Biochemist: What is the starting design, and how does it sit?

Structural biologist: It is a nanobody against a DUF4242 domain-containing protein. All structures here, and every gain, loss or tie, are computed rather than measured.

Target: MARFLIERHIPGIEKMGPAELKAVARKSNNVLAELGSTIRWEHSFILNGKTFCVYEAPDEELIREHARLSGFPCNSILPVAGLLDPSMGE

Starting nanobody: EVQLVESGGGLVQAGESLRLSCAASGSISDIFSIGWYRQPPGKQREGVAAIFLSRYPTYAESVKGRFAISKANAKNTVYLQMNSLRPEDTAVYYCKVDLVNDDYWGQGTQVTVSS

Predicted starting complex, target first:
Amino acid sequence: MARFLIERHIPGIEKMGPAELKAVARKSNNVLAELGSTIRWEHSFILNGKTFCVYEAPDEELIREHARLSGFPCNSILPVAGLLDPSMGE
Amino acid sequence: EVQLVESGGGLVQAGESLRLSCAASGSISDIFSIGWYRQPPGKQREGVAAIFLSRYPTYAESVKGRFAISKANAKNTVYLQMNSLRPEDTAVYYCKVDLVNDDYWGQGTQVTVSS
């Protein structure tokens, strides 16, 4: 299992209301259910006109398959080498 | 039930343009997205462009800046303007309508870009 950061260009996403975001999340969850337990969506950061989505998956192909099934853009896929957080300096 | 009618494919030379259209009719409620996929020879079908929730156009990285998707609000018709075509854009292009519980595909239209 590896972690990936997926860049998706969705102009206007920062202006989506709760009902629209619910529809987007529901579509993603339906596709994840079709793909099975080896792919997991952690969360997404919403920026101006784009998202960075954090996924765990065995490889990039399953992330691309999720994008194909959902119709979401998959503008880049970046493997995450590690995490650094403040607790590590305690 | 949703019916999709695609048109606009053909043979063109590199650098030229084509416009595809897809008219969706029938029981059209709760559309999540409508847009275009393509299947290049010997490759998997891939997303090209879509309009989410009737308001949010999106593009695959490989076509961004060259293709433009638009919607005619009165007719549930989407257009794909394909400019600066390249041989690698050669594919069967499919219209897809994604509903809350189902999806529908057109029969596909061939786009061939010769060098």
């Amino acid at each position: 299992m590896a972690r990936f950061l997926i860049e998706r260009h969705i102009p206007g996403i920062e202006k989506m209301g709760p009902a629209e975001l619910k529809a987007v999340a529901r579509k993603s969850n339906n596709v994840l259910a079709e793909l099975g337990s080896t792919i997991r969506w952690e969360h997404s950061f919403i920026l101006n006109g784009k998202t960075f989505c954090v996924y765990e998956a065995p490889d990039e192909e399953l992330i691309r398959e999720h994008a194909r099934l959902s119709g979401f853009p998959c503008n880049s896929i970046l493997p995450v080498a590690g995490l650094l957080d403040p607790s590590m300096g305690e | 039930e949703v019916q999709l009618v695609e048109s606009g494919g053909g043979l063109v030379q590199a650098g030229e343009s084509l416009r595809l259209s897809c008219a969706a009719s029938g029981s059209i409620s709760d559309i999540f997205s409508i847009g275009w996929y393509r299947q290049p020879p010997g490759k998997q079908r891939e997303g090209v462009a879509a309009i989410f929730l009737s308001r949010y156009p999106t593009y695959a990285e490989s076509v961004k800046g060259r293709f433009a998707i638009s919607k005619a609000n009165a007719k549930n018709t989407v257009y794909l303007q394909m400019n600066s075509l390249r041989p690698e854009d050669t594919a069967v292009y499919y219209c897809k309508v994604d509903l809350v519980n189902d999806d529908y595909w057109g029969q596909g239209t061939q786009v061939t870009v010769s060098s």

Numbering runs sequentially along each chain, not by an antibody scheme. CDR1 and CDR3 meet the target helix bearing Ala23 and Lys27. CDR2 lies against target Glu20 and the loops around Gly12 and Phe72, while the framework reaches target His9, Arg68 and Asn75.

Biochemist: Binder Phe32 in CDR1 packs against target Ala23, Val24, Lys27 and Phe72. Does Phe32Gln raise, lower or preserve predicted binding?

Structural biologist: It is predicted to lower it sharply. Glutamine keeps only Lys27, and small gains elsewhere do not compensate. A polar amide probably suits this greasy patch poorly.

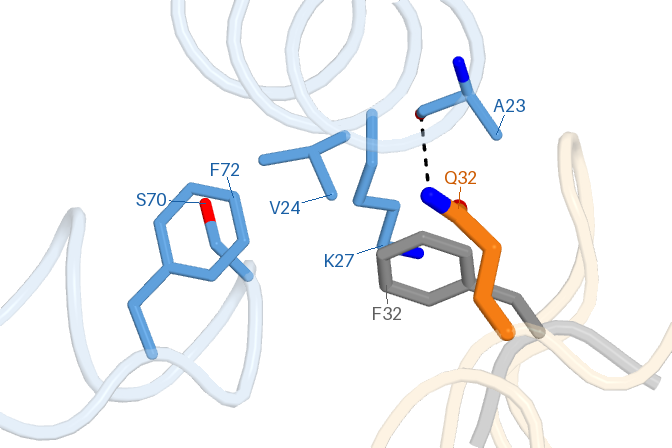
Phe32Gln near target Ala23, Val24, Lys27 and Phe72, with the old side chain gray, the new orange and target residues blue. These views use one predicted model apiece and draw its polar contacts as dashes; the text counts only contacts that most of the models share.

Biochemist: At the same patch, would Phe32Trp be expected to raise or lower binding against the baseline?

Structural biologist: Lower it, most likely, and the predicted drop is large. Tryptophan keeps all four partners and hydrogen-bonds to the target's Ser70 backbone, but binder Tyr59 loses its backbone bond to target Asn75. The bigger ring may shift the fit.

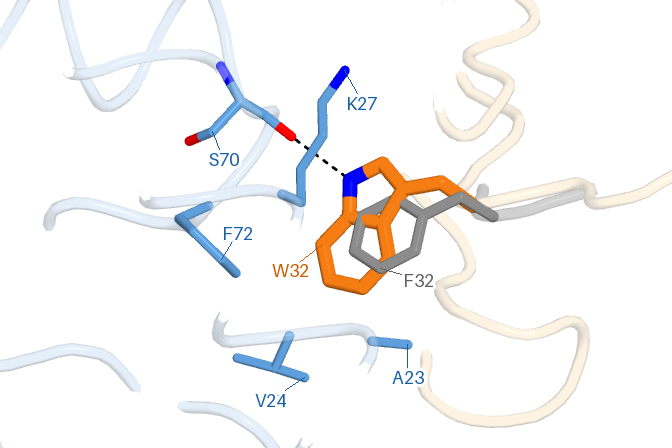
Phe32Trp near target Ala23, Val24, Lys27, Ser70 and Phe72.

Biochemist: Binder Phe52 in CDR2 rests on target Gly71 and Phe72. How does Phe52Lys affect the bound state?

Structural biologist: It is predicted to be strongly destabilised, and no reliable pose emerges. A charge is presumably costly against this nonpolar loop.

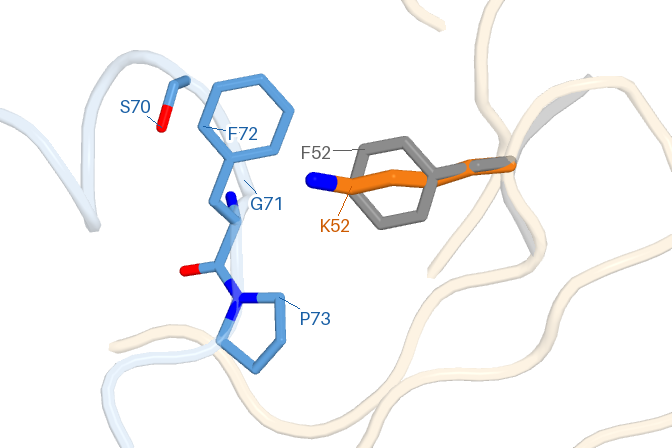
Phe52Lys overlaid on the baseline pose, near target Ser70, Gly71, Phe72 and Pro73.

Biochemist: Binder Tyr59 bonds to target Asn75 through its backbone. Does Tyr59Phe raise, lower or preserve modelled binding?

Structural biologist: It roughly preserves predicted binding, so the baseline stays. Phenylalanine only grazes target Pro73 and Asn75, and the hydroxyl seems dispensable.

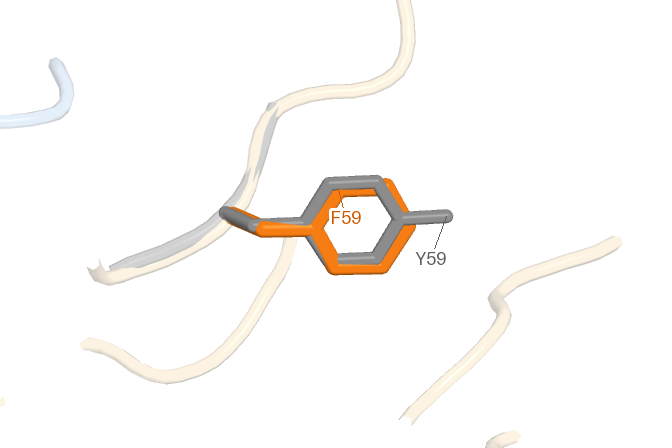
Tyr59Phe, with no target residue close enough to draw.

Biochemist: Binder Leu53 in CDR2 leans on target Glu20. Would Leu53Arg be expected to beat the baseline?

Structural biologist: No, it is expected to bind far more weakly, and the model cannot place it with confidence. Despite the nearby acid, the site may need a nonpolar side chain.

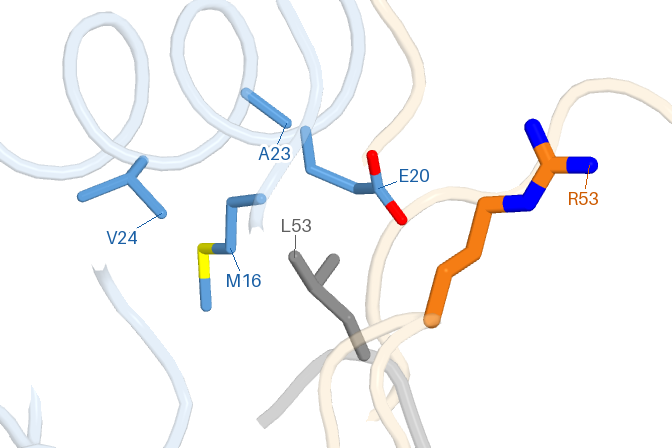
Leu53Arg near target Met16, Glu20, Ala23 and Val24.

Biochemist: Binder Tyr56 covers target Gly12, Met16 and Glu20, and hydrogen-bonds to that glutamate. What does Tyr56Asn do to the bound state?

Structural biologist: It is greatly destabilised in the prediction, with no dependable pose. Asparagine is probably too short to span those residues.

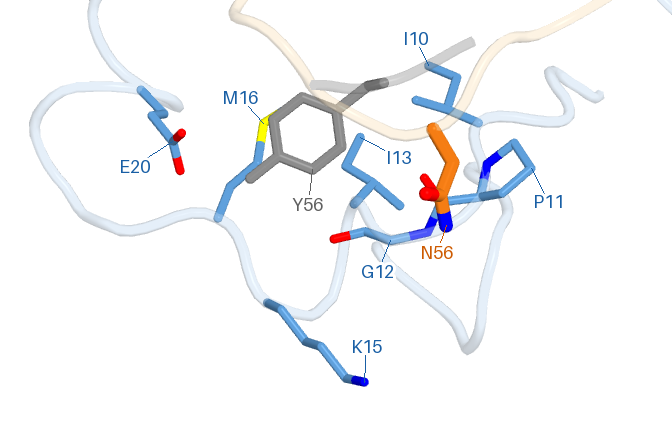
Tyr56Asn overlaid on the baseline pose, near target Gly12, Met16 and Glu20.

Biochemist: And Tyr56Ser, at that same site: is computed binding raised, lowered or preserved?

Structural biologist: Predicted binding falls steeply, again without a settled pose. A hydroxyl apparently achieves little without the ring to position it and supply packing.

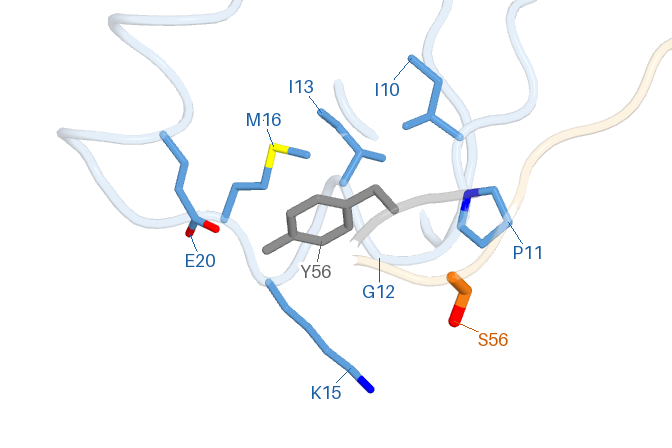
Tyr56Ser near target Gly12, Met16 and Glu20.

Biochemist: Back at the binder leucine touching target Glu20, would Leu53Ile be expected to raise or lower binding against the baseline?

Structural biologist: Lower it, according to the prediction. Isoleucine still touches Glu20 and CDR3 gains contacts, but binder Gln44 loses its hydrogen bond to target Arg68. Branching nearer the backbone may fit less well, though the contacts give no clear explanation.

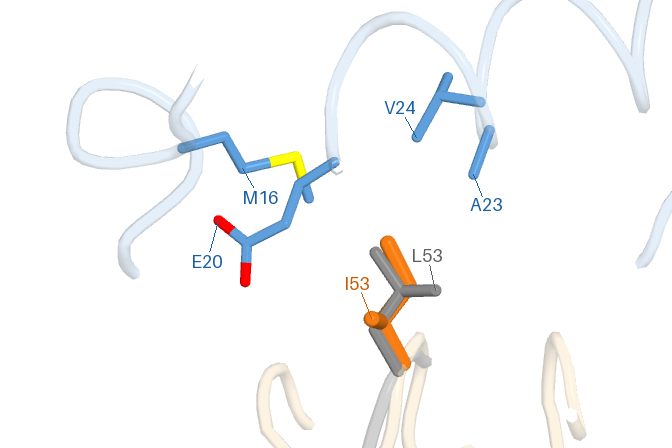
Leu53Ile near target Met16, Glu20, Ala23 and Val24.

Biochemist: Binder Arg55 forms a salt bridge with target Glu20, while binder Asn101 in CDR3 has no lasting partner. How does Arg55Lys + Asn101Asp affect the bound state?

Structural biologist: It is predicted to be stabilised, and this candidate becomes the baseline. Lys55 keeps the bridge, while Asp101 forms another with target Arg26, which binder Val100 now touches too. Tyr59's backbone bond is lost. The added charge pair could explain the gain, but neither replacement is assessed alone.

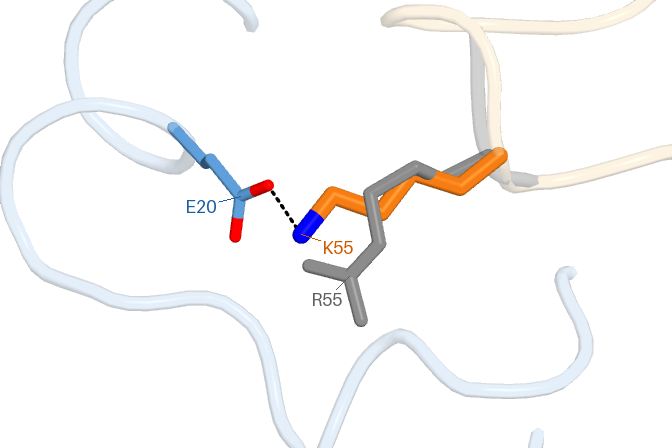
Arg55Lys beside target Glu20.

Biochemist: Binder Phe32 still contacts target Ala23, Val24, Lys27 and Phe72. Does Phe32Val raise, lower or preserve modelled binding?

Structural biologist: Predicted binding is about preserved, and the baseline stands. Valine keeps only Lys27, and CDR2 contacts shift, but binder Ser33 now packs against target Gly71 and bonds to its backbone. That may compensate, with valine avoiding both glutamine's polarity and tryptophan's bulk.

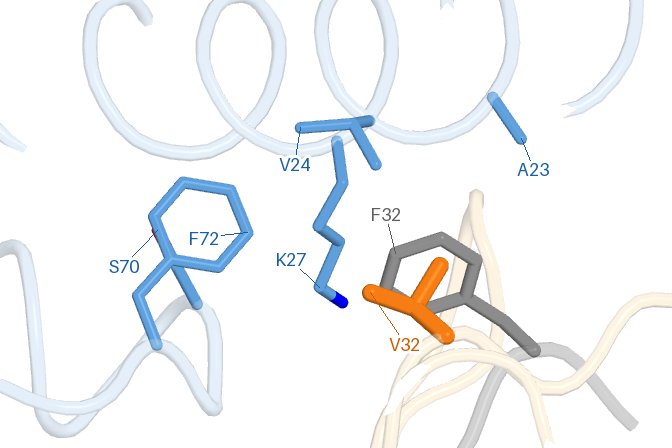
Phe32Val near target Ala23, Val24, Lys27 and Phe72.

Biochemist: Binder Asp98 in CDR3 lies against target Lys27 in a salt bridge. Would Asp98Thr be expected to bind better or worse than the baseline?

Structural biologist: Worse, the prediction says. Threonine touches Lys27 but cannot pair with its charge, and binder Asp101's bridge to target Arg26 disappears too. This basic stretch seems to reward acids.

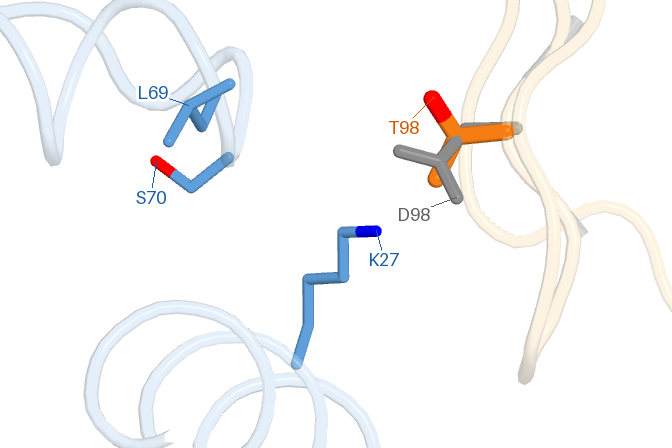
Asp98Thr near target Lys27, Leu69 and Ser70.

Biochemist: What about the bound state with Tyr56His, replacing the ring on target Gly12, Met16 and Glu20?

Structural biologist: It is heavily destabilised in the model. Histidine keeps Gly12 and Met16 and bonds to the target's Pro11 backbone, but loses Glu20. Binder Lys96 also sits near the like-charged target Lys27. Reaching Glu20 probably matters, and all three shorter side chains fare badly.

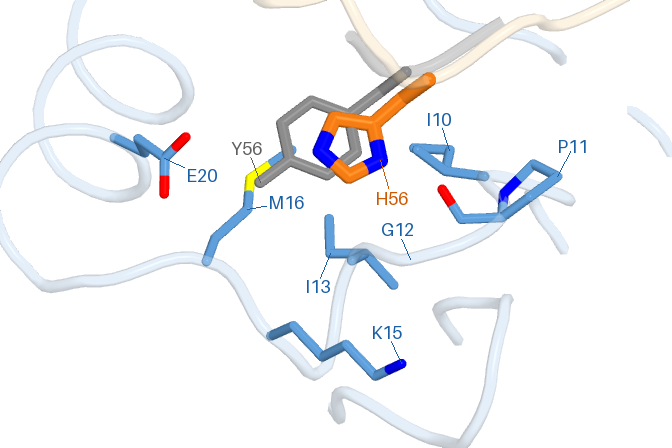
Tyr56His near target Pro11, Gly12, Met16 and Glu20.

Biochemist: Does Phe52Leu, replacing the ring against target Gly71 and Phe72, raise, lower or preserve computed binding?

Structural biologist: It raises predicted binding and is carried forward. Leucine packs against target Ile10 instead. Binder Leu53 reaches target Met16, while binder Tyr59 and Leu99 gain backbone bonds to target Asn75 and Lys27. A smaller group that stays nonpolar, unlike lysine, may let the loops settle.

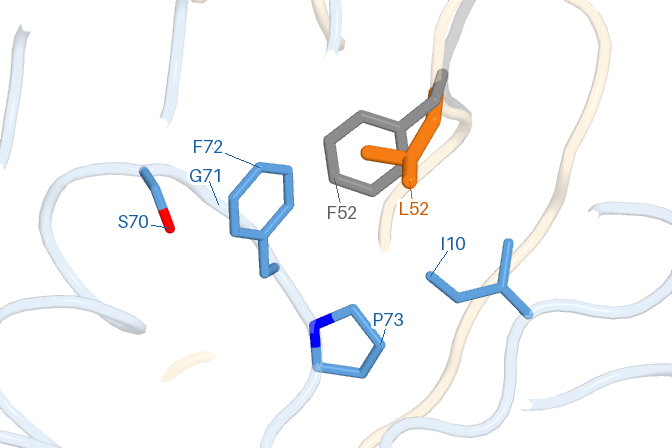
Phe52Leu near target Ile10, Gly71, Phe72 and Pro73.

Biochemist: Binder Tyr56 still spans target Gly12, Met16 and Glu20, and binder Asp98 pairs with target Lys27. Would Tyr56His + Asp98Tyr be expected to raise or lower binding against this baseline?

Structural biologist: It is expected to lower it greatly. His56 again trades Glu20 for Pro11. Tyr98 touches target Lys27 and Leu69 through Gly71 and bonds to the Arg68 backbone, but the salt bridge is gone. Histidine could account for the drop, so Tyr98's own effect is unclear.

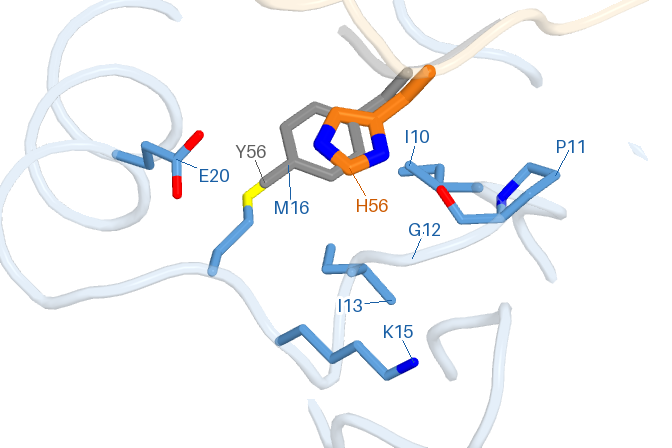
Tyr56His, one of the paired replacements, near target Pro11, Gly12, Met16 and Glu20.

Biochemist: Binder Val100 in CDR3 touches target Arg26, and its backbone bonds to target Asn30. How does Val100Met affect the bound state?

Structural biologist: It is stabilised in the prediction, giving a new baseline. Methionine lies across target Ala23, Arg26 and Lys27. Its long, flexible side chain probably covers enough of the helix to outweigh the hydrogen bonds CDR3 loses to Lys27 and Asn30.

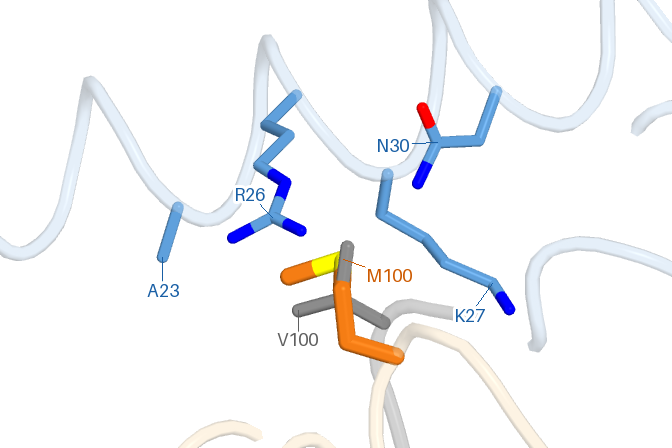
Val100Met near target Ala23, Arg26, Lys27 and Asn30.

Biochemist: Binder Tyr59 has its backbone bond to target Asn75 again. Does Tyr59Glu raise, lower or preserve predicted binding?

Structural biologist: It is predicted to preserve it, more or less, and is not kept. The bond survives, which suggests the side chain matters little.

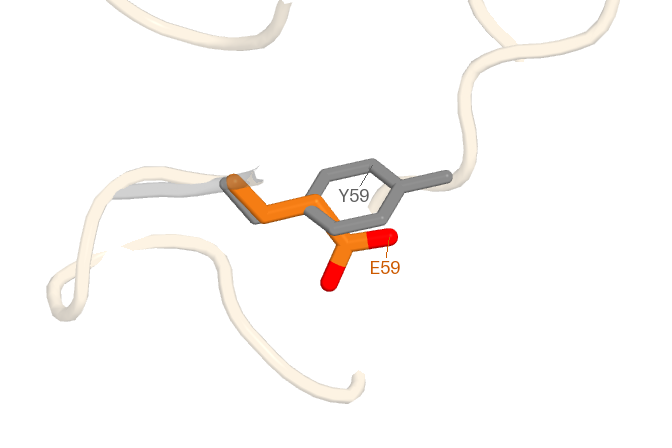
Tyr59Glu, with no target residue close enough to draw.

Biochemist: Which design comes out best overall?

Structural biologist: The one carrying Phe52Leu + Arg55Lys + Val100Met + Asn101Asp. It has a confidently modelled interface and far better predicted binding than the start.

Final nanobody: EVQLVESGGGLVQAGESLRLSCAASGSISDIFSIGWYRQPPGKQREGVAAILLSKYPTYAESVKGRFAISKANAKNTVYLQMNSLRPEDTAVYYCKVDLMDDDYWGQGTQVTVSS

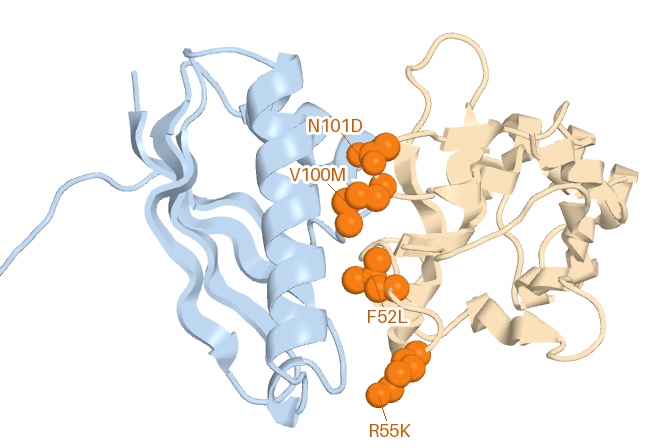
The final complex, with the target pale blue, the binder pale orange and side chains differing from the start as orange spheres.

Biochemist: So what does this target want from a binder?

Structural biologist: The predictions favor nonpolar packing flanked by complementary charges. Target Glu20 is best met by binder Tyr56, Leu53 and a positive charge at 55. Target Lys27 and Arg26 suit acids at binder 98 and 101, with Met100 along the helix between them. Leucine at binder 52 fits against target Ile10, and position 32 takes phenylalanine or valine. The framework supplies hydrogen bonds to target His9, Arg68 and Asn75, while binder 59 tolerates change.

The predictions disfavor shortening Tyr56, removing the charge at 98, putting lysine at 52, arginine or isoleucine at 53, and glutamine or tryptophan at 32.